Antibody Fv variants against a Chromobacterium chemotaxis protein

The target is a chemotaxis protein from Chromobacterium, possibly a single domain of it. The site is a patch of helices and loops, and the binder is an antibody Fv.

Target sequence: MDLEQELANHAELKQCLKEALSRQSGLDAEVVSRDDRCELGQWLHSHAKGAHGGLGILQTCISRHAMLHREAGQIARLINQRRFQEAARALDDDALDVAISAAASSIHLLRQAIDEDKPAST

Starting design: VH: QVQLQQSGPRLVRPSQTLSLTCAISGDSITSKFTIWSWIRQSPSRGLEWLGRTEVSYGQYNYYAVSVKSRITVNPDTSRNQFTLQLNSVTPEDTALYYCARTKKPPYRPVGPTYWGQGTLVTVSS VL: QSALTQPASVSGSPGQSITISCTGTSSDGETLIGESWYQQHPDKAPKVLLYDVDKRASGVSSRFSGSKSGNTASLTISGLQAEDQADYHCSSYTESRQQVFGGGTKLTVL

A model of the two together, with the target as the first chain:
């Protein structure tokens, strides 16, 4: 799993919302709002029982990633309902930015924890 | 290059089940960002979406309200195909039936980007 | 219930530009989502021209362009050619994840 690419993909989600708002075009709000309809989410949930389930930071990553999608999904629903002023205010609020930063920080810590858990190579 | 090969009976009696198969080559039914759909076309109704299946991140099926009580779309990952079953057909279900693939950007709903050749199905006694 | 409304027919001369409209009405006042345009010649399957309002499908001429204003999406064909004579369909999604099509527009090139 390329975790840096997945962080970049999720950072672009805010830009996707801003473009939809400016074009007054709709988004697939169900896919935006779910934490299990993307590569990162599939990987996080599949490893809940697997290779990294013993790492305490994994549950934090799952929780923060889910929050990111929930915040983004609320904005996508406002756009789809043509509530554009409310969507603009929600994008100006720092709740989505905080969720993106929190998810990114936990993913960096997860990557460090995975690297420390690897056996030494010969 | 993707190819969609449709098969199934071209004549169905009223009250029976219409069944069609769409075999996929040049792509996988589990391809990411890909939707597999059934659409039909008739002179009286024009183009009419019937349903779709999405299997890349779990199976999600969506059906048109007008046929929701009678329709099933089944993906078959082992055969790389998907099927349409439409129960209790009437002559109003006579149409040219298409299977289709949608290759879409993340988070954006778009319509079909590739269509099969179509199968004319007649419902009559 | 909601439908996409297209003109039944439009016509133009070779070299002219024409525009086909697609207006959504919904009992909920929902915006059009993911508008796409399809060209269909007689006895052929539909072929995608545009998706997501204004994105051209691979291999589609730049003579085809799309736009949206409010609840109306538009397909514009510039430099009209004889082979552009066909049926044109618009489609979109509803918030309840229903895909809908317009009734189609027959373009005649005179």
């Amino acid at each position: 799993m390329d975790l840096e690419q997945e962080l970049a993909n999720h950072a672009e989600l805010k830009q996707c919302l801003k473009e939809a708002l400016s074009r007054q075009s709709g988004l697939d709000a169900e896919v935006v709002s779910r934490d299990d309809r993307c590569e990162l989410g599939q990987w996080l949930h599949s490893h809940a029982k697997g290779a990294h389930g013993g790492l305490g930071i994994l549950q934090t990553c799952i929780s923060r990633h889910a929050m990111l999608h929930r915040e983004a999904g609320q904005i996508a629903r406002l756009i789809n309902q043509r509530r554009f002023q409310e969507a603009a205010r929600a994008l100006d609020d720092d709740a989505l930015d905080v969720a993106i930063s929190a998810a990114a920080s936990s993913i960096h810590l997860l990557r460090q924890a995975i690297d420390e858990d690897k056996p030494a190579s010969t | 290059q993707v190819q969609l090969q449709q098969s199934g009976p071209r004549l169905v009696r009223p009250s029976q089940t219409l069944s069609l198969t769409c075999a996929i080559s040049g792509d996988s039914i589990t391809s990411k960002f890909t939707i597999w759909s059934w659409i039909r076309q008739s002179p009286s109704r024009g183009l009419e979406w019937l349903g779709r299946t999405e299997v890349s991140y779990g199976q999600y099926n969506y059906y048109a309200v007008s046929v929701k009580s009678r329709i099933t779309v089944n993906p078959d990952t082992s055969r790389n195909q998907f099927t349409l079953q439409l129960n209790s057909v009437t002559p109003e279900d006579t149409a040219l039936y298409y299977c289709a693939r949608t290759k879409k950007p993340p988070y954006r709903p778009v319509g079909p980007t590739y269509w099969g050749q179509g199968t004319l199905v007649t419902v009559s006694s | 219930q909601s439908a996409l409304t297209q003109p039944a027919s439009v016509s133009g001369s070779p070299g002219q530009s024409i525009t086909i409209s697609c207006t959504g009405t919904s009992s909920d006042g929902e915006t059009l989502i993911g508008e796409s345009w399809y060209q269909q010649h007689p006895d052929k399957a539909p072929k995608v021209l545009l998706y997501d309002v204004d994105k051209r499908a691979s291999g589609v001429s730049s003579r085809f362009s799309g736009s949206k204003s409010g609840n109306t999406a538009s397909l514009t064909i510039s430099g009209l050619q004889a082979e552009d004579q066909a049926d044109y369909h618009c489609s979109s999604y509803t918030e309840s994840r229903q895909q809908v099509f317009g009734g189609g527009t027959k373009l005649t090139v005179l």

One part of the site runs from Arg23 through the loop Gln24 to Asp28 and on to Glu30, Val31 and Val32, with Leu13 nearby. Another spans Asp36 to Gln42, and a third includes Arg77 and Asn80 to Arg82. Binder residues are marked VH or VL and numbered sequentially along each chain, while unmarked residues belong to the target. All structures and outcomes here are model predictions, and experiments might show something different. Each candidate is compared with its parent, the best design so far.

The first candidate has serine in place of VH Glu54, a CDR-H2 residue that forms a salt bridge with Arg37. The mutation is predicted to destabilize the complex and is not kept. The candidate cannot be placed reliably on the target, but a short, uncharged serine cannot supply the salt bridge, which is the likely cost.

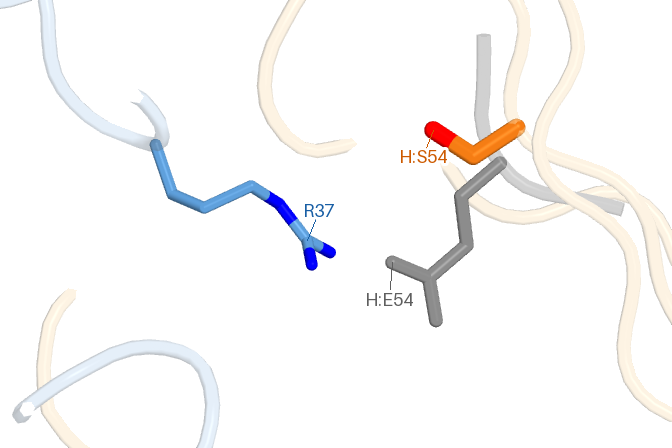
Serine in place of VH Glu54, laid onto the parent's pose beside target Arg37, with the old side chain gray, the new one orange and the target blue. Only one of the repeated predictions is pictured each time, with dashes for its possible hydrogen bonds; the description keeps to bonds found in a majority of the models.

Next comes leucine in place of VH Tyr57, whose ring lies against Arg37, Cys38, Glu39 and Gln42. This candidate comes out ahead in the prediction and becomes the parent. Leucine gives up Arg37 but keeps the other contacts, and its backbone hydrogen-bonds to Gln42. Elsewhere, CDR-L1 gains backbone hydrogen bonds with Gly26 and Asn80, while VL Asp52 loses its salt bridge with Arg23. The smaller side chain may let the loop settle better against Gln42.

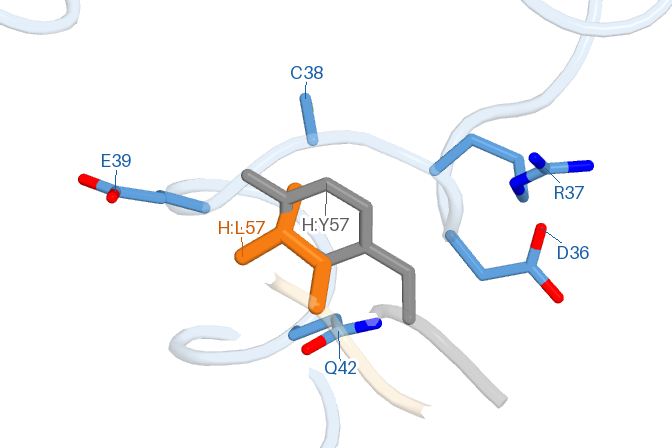
Leucine in place of VH Tyr57, with target Arg37, Cys38, Glu39 and Gln42.

In CDR-H3, VH Tyr107 rests against Leu13, Cys16, Val31 and Val32 and shares a backbone hydrogen bond with Asp28. Histidine in its place is expected to reduce affinity greatly, so tyrosine stays. No dependable binding arrangement emerges. The smaller, more polar ring is probably a poor cover for this hydrophobic patch.

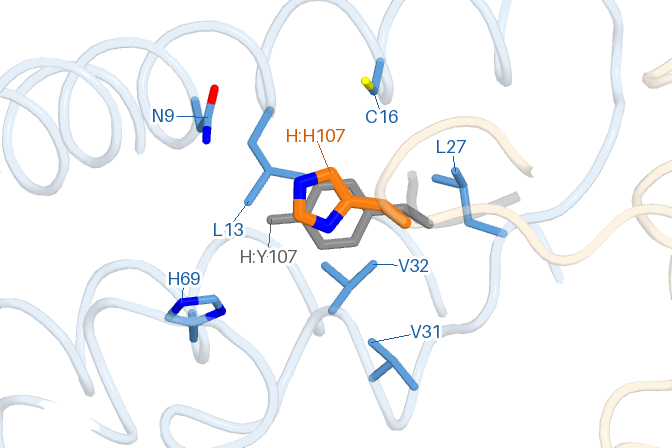
Histidine in place of VH Tyr107, with target Leu13, Cys16, Val31 and Val32.

Phenylalanine in place of VH Tyr60 removes the hydroxyl from a CDR-H2 ring that leans on Arg37. The result is expected to be a weaker binder and is set aside. The new ring still meets Arg37, so the contacts do not explain the loss, although it suggests some role for the hydroxyl.

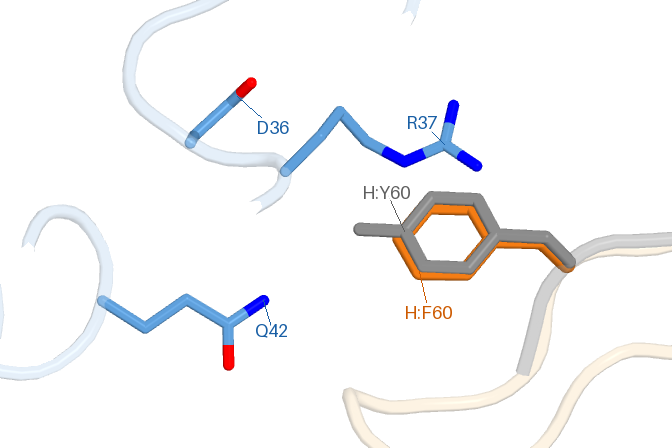
Phenylalanine in place of VH Tyr60, with target Asp36, Arg37 and Gln42.

Another candidate has leucine in place of VH Tyr107, the ring covering Leu13, Cys16, Val31 and Val32. It is predicted to be strongly deleterious and is dropped. Its position on the target is uncertain. Since neither leucine nor histidine substitutes, the patch appears to need the reach and broad face of a large aromatic side chain, beyond simple hydrophobicity.

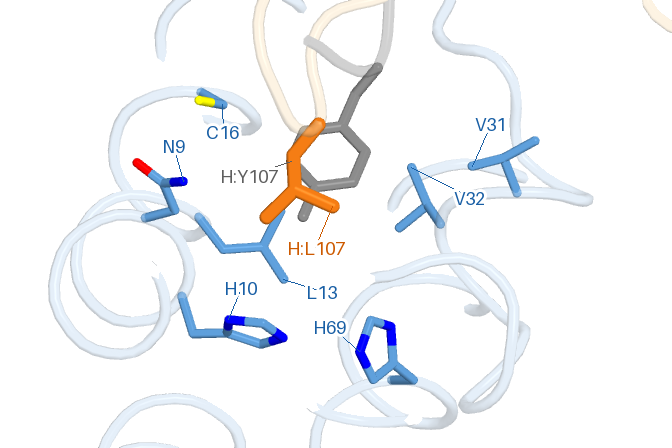
Leucine in place of VH Tyr107, with target Leu13, Cys16, Val31 and Val32.

The neighboring VH Arg108 touches Leu27 and holds its positive charge near Arg23. Leucine in its place is expected to enhance affinity and is carried forward with VH Leu57. The new side chain only grazes Gly26 and Asp28. Around it, VH Lys104 gains a salt bridge with Asp28 and VL Ile33 meets Asn80, while VL Thr31 loses hydrogen bonds to Gln24 and Asn80. With so little direct contact, the gain probably reflects relief of charge repulsion or these surrounding adjustments.

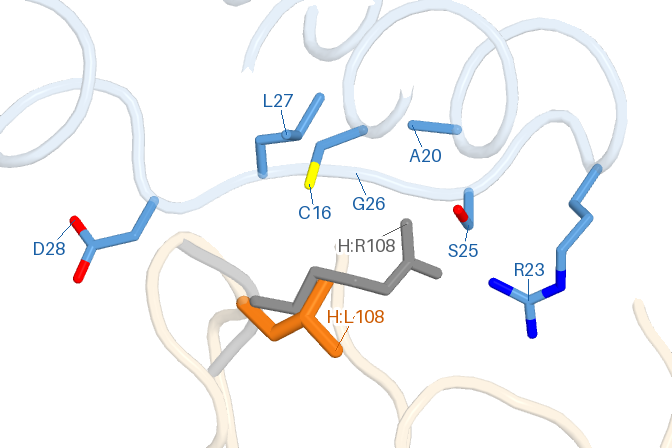
Leucine in place of VH Arg108, with target Arg23, Gly26, Leu27 and Asp28.

Glutamate in place of VH Tyr60 puts an acid where the ring lies against Arg37. The mutation is predicted to be neutral, and the parent stands. Glutamate stays against Arg37 and forms salt bridges with both it and Arg34, while VH Tyr62 loses its hydrogen bond to Arg37. The new charge pairs may only repay the loss of that bond and the ring.

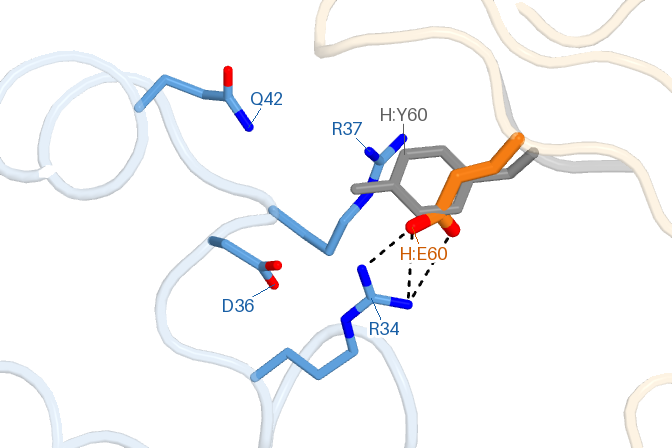
Glutamate in place of VH Tyr60, with target Arg34, Asp36 and Arg37.

In CDR-L3, histidine goes in place of VL Glu95, which contacts Asn80. The candidate comes out far behind in the prediction and is not kept. Histidine finds no lasting contact with the target. The salt bridge from VH Lys104 to Asp28 and the backbone hydrogen bond from VL Asp52 to Arg23 also disappear as other contacts form, so the cost may come from a wider shift of the interface.

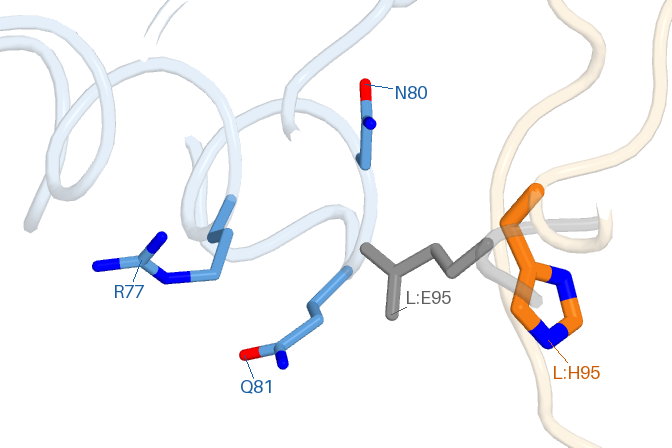
Histidine in place of VL Glu95, with target Arg77, Asn80 and Gln81.

Leucine in place of VH Pro109 changes a CDR-H3 residue that sits against Gly26 and Leu27. This is predicted to stabilize the complex, and it joins VH Leu57 and VH Leu108 in the parent. The new residue lies against Leu27 and Asp28 and makes a main-chain hydrogen bond with Gly26. VH Leu108 now reaches Leu27, although VH Lys104 loses its salt bridge and VH Tyr107 loses Val31. Unlike proline, leucine has a backbone NH and a less constrained main chain, which may help it pair with the target loop.

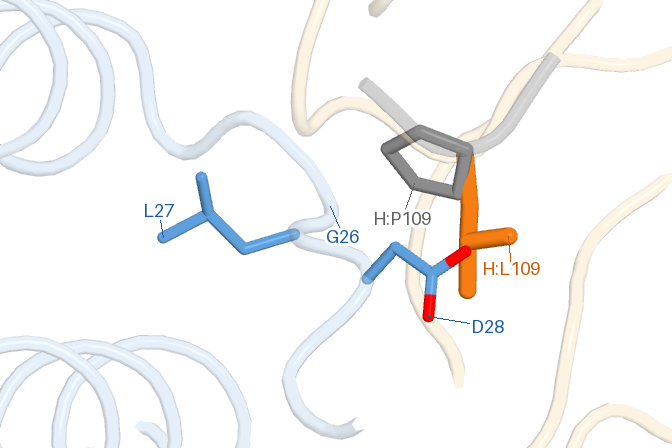
Leucine in place of VH Pro109, with target Gly26, Leu27 and Asp28.

On this parent, glutamine is tried in place of VH Tyr60, still resting on Arg37. Affinity is expected to fall, and tyrosine is retained. Glutamine also touches Arg37, as does VH Leu57 in this candidate. A plausible reading is that glutamine gives up the tyrosine side chain without the salt bridges that compensate in the glutamate variant.

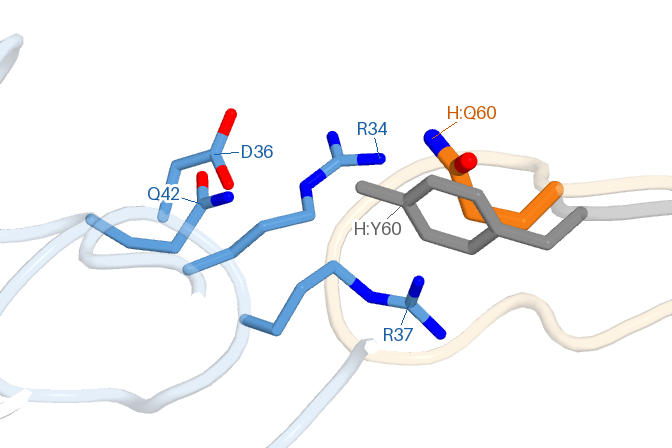
Glutamine in place of VH Tyr60, with target Arg34, Asp36 and Arg37.

Histidine in place of VL Glu95 is also tried on the current parent, where the glutamate only brushes Arg77, Asn80 and Gln81. It comes out level in the prediction and is not adopted. Histidine now lies against Asn80 and Gln81, and VL Lys68 gains a hydrogen bond to the backbone of Gln24. The contrast with the earlier large loss suggests that the effect depends on the parent, since here the glutamate has little contact to lose and histidine finds a place.

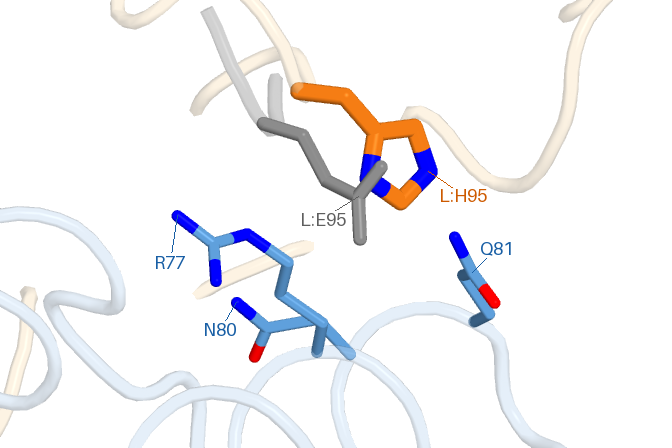
Histidine in place of VL Glu95, beside target Arg77, Asn80 and Gln81.

VH Leu57 contacts Cys38 and Glu39, and its backbone hydrogen-bonds to Gln42. Proline in its place is predicted to be deleterious, so leucine remains. Proline touches Cys38 and Gln42 without making the hydrogen bond, and both VH Leu108 and VH Leu109 lose Leu27. Its missing NH and rigid ring probably disturb how the binder seats.

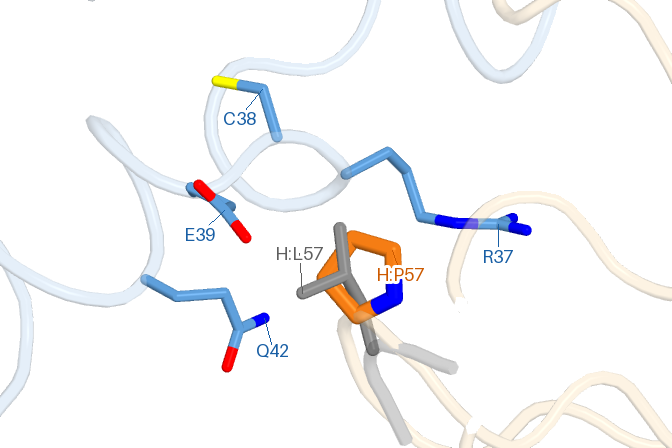
Proline in place of VH Leu57, with target Cys38, Glu39 and Gln42.

Aspartate in place of VH Leu109 alters the residue that bonds with the Gly26 backbone and covers Leu27 and Asp28. This candidate is expected to be a much weaker binder and is discarded. Aspartate keeps only the contact with Asp28, bringing like charges together. That repulsion, along with the lost hydrogen bond and nonpolar contact, is the likely cause.

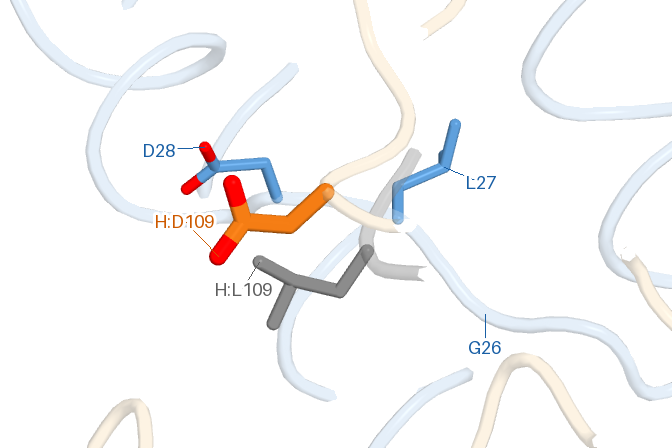
Aspartate in place of VH Leu109, with target Gly26, Leu27 and Asp28.

In CDR-L1, alanine in place of VL Gly34 adds a methyl group to a residue in glancing contact with Gly26. The candidate falls behind in the prediction, and glycine stays. Alanine makes no consistent target contact, VH Leu108 and VH Leu109 come off Leu27, and the latter loses its hydrogen bond with Gly26. Even a small side chain here may crowd CDR-H3 out of position.

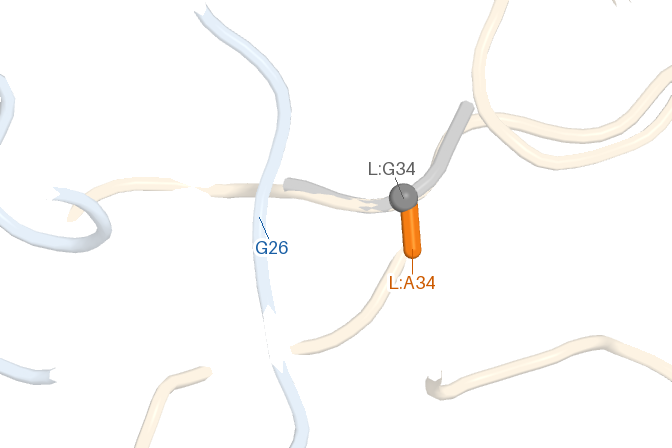
Alanine in place of VL Gly34, with target Gly26.

Aspartate in place of VL Lys55 reverses the charge of a CDR-L2 residue that lies against the similarly charged Arg23. Predicted affinity is essentially unchanged, and the parent is kept. Aspartate forms a salt bridge with Arg23, and hydrogen bonds to Gln24 and Gln81 appear elsewhere on VL. The contacts do not explain the lack of gain, though lost lysine packing may offset the better charge match.

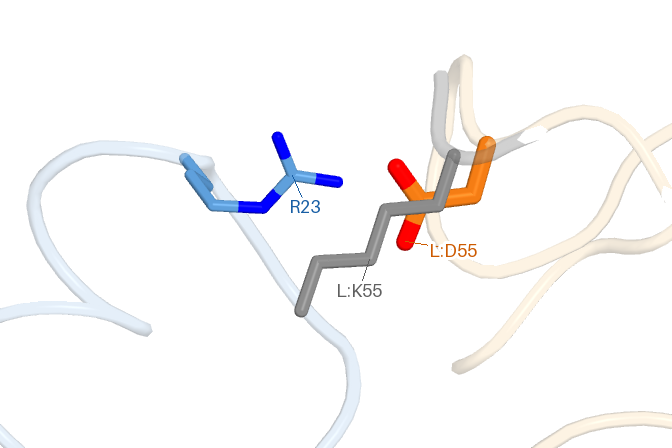
Aspartate in place of VL Lys55, with target Arg23.

VH Leu108 rests on Ser25 and Leu27 in the parent. Isoleucine in its place is predicted to be neutral and is not carried forward. It only skims Ser25, Gly26 and Leu27, while VH Tyr107 regains Val31. This fits the idea that losing the arginine matters more here than the exact shape of its replacement.

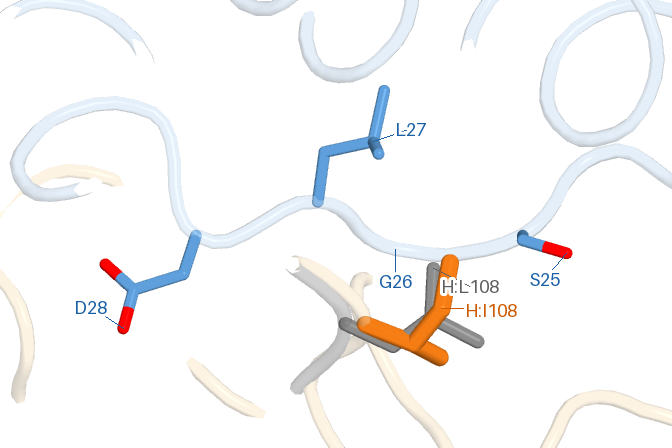
Isoleucine in place of VH Leu108, with target Ser25, Gly26 and Leu27.

Threonine in place of VL Ile33 makes a CDR-L1 residue touching Gly26 and Asn80 smaller and more polar. The candidate is expected to bind about as well as the parent, which stays. Threonine keeps both contacts, suggesting that either beta-branched side chain serves.

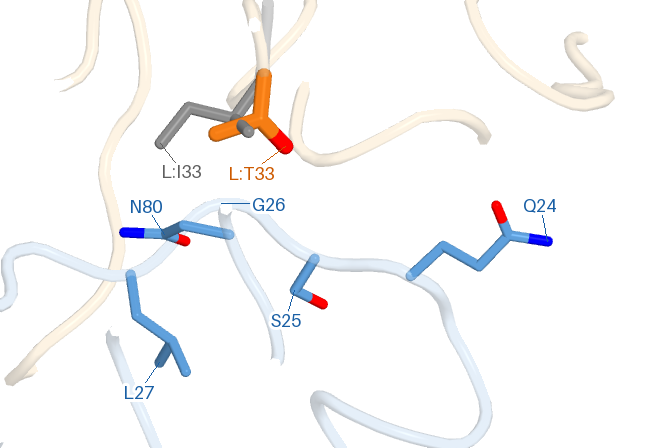
Threonine in place of VL Ile33, with target Gly26 and Asn80.

The best design of the series has leucines in place of VH Tyr57, VH Arg108 and VH Pro109. It comes out far ahead of the starting design in the prediction, and its interface is modelled with confidence.

Final design: VH: QVQLQQSGPRLVRPSQTLSLTCAISGDSITSKFTIWSWIRQSPSRGLEWLGRTEVSLGQYNYYAVSVKSRITVNPDTSRNQFTLQLNSVTPEDTALYYCARTKKPPYLLVGPTYWGQGTLVTVSS VL: QSALTQPASVSGSPGQSITISCTGTSSDGETLIGESWYQQHPDKAPKVLLYDVDKRASGVSSRFSGSKSGNTASLTISGLQAEDQADYHCSSYTESRQQVFGGGTKLTVL

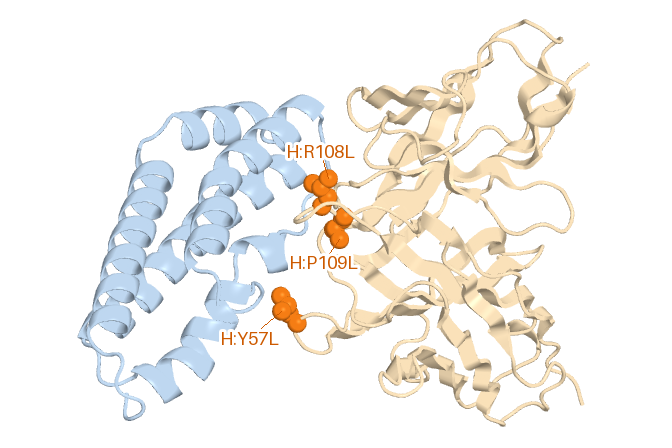
The whole final complex, with the target pale blue, the binder pale orange and the side chains that differ from the start as orange spheres.

Against this target, the predictions favor a CDR-H3 that covers the nonpolar surface and pairs with the loop backbone. That means tyrosine at VH 107 over Leu13 and Val32, leucine or isoleucine at VH 108, and leucine at VH 109, lying on Leu27 with its main chain bonded to Gly26. In CDR-H2 they favor glutamate at VH 54 for Arg37, leucine at VH 57 with its backbone available to Gln42, and tyrosine or glutamate at VH 60. On VL, glycine is preferred at 34, positions 33 and 55 tolerate the changes tried, and glutamate is the safer choice at 95. VL Asp52, VL Asp54, VL Arg97 and VH Lys32 supply further modelled salt bridges, although no candidate tests them.

The predictions weigh most heavily against smaller side chains at VH 107 and an acid at VH 109 beside Asp28. They also disfavor arginine at VH 108 near Arg23, proline at VH 57 or VH 109, and phenylalanine or glutamine at VH 60. Adding a salt bridge does not by itself ensure better predicted affinity.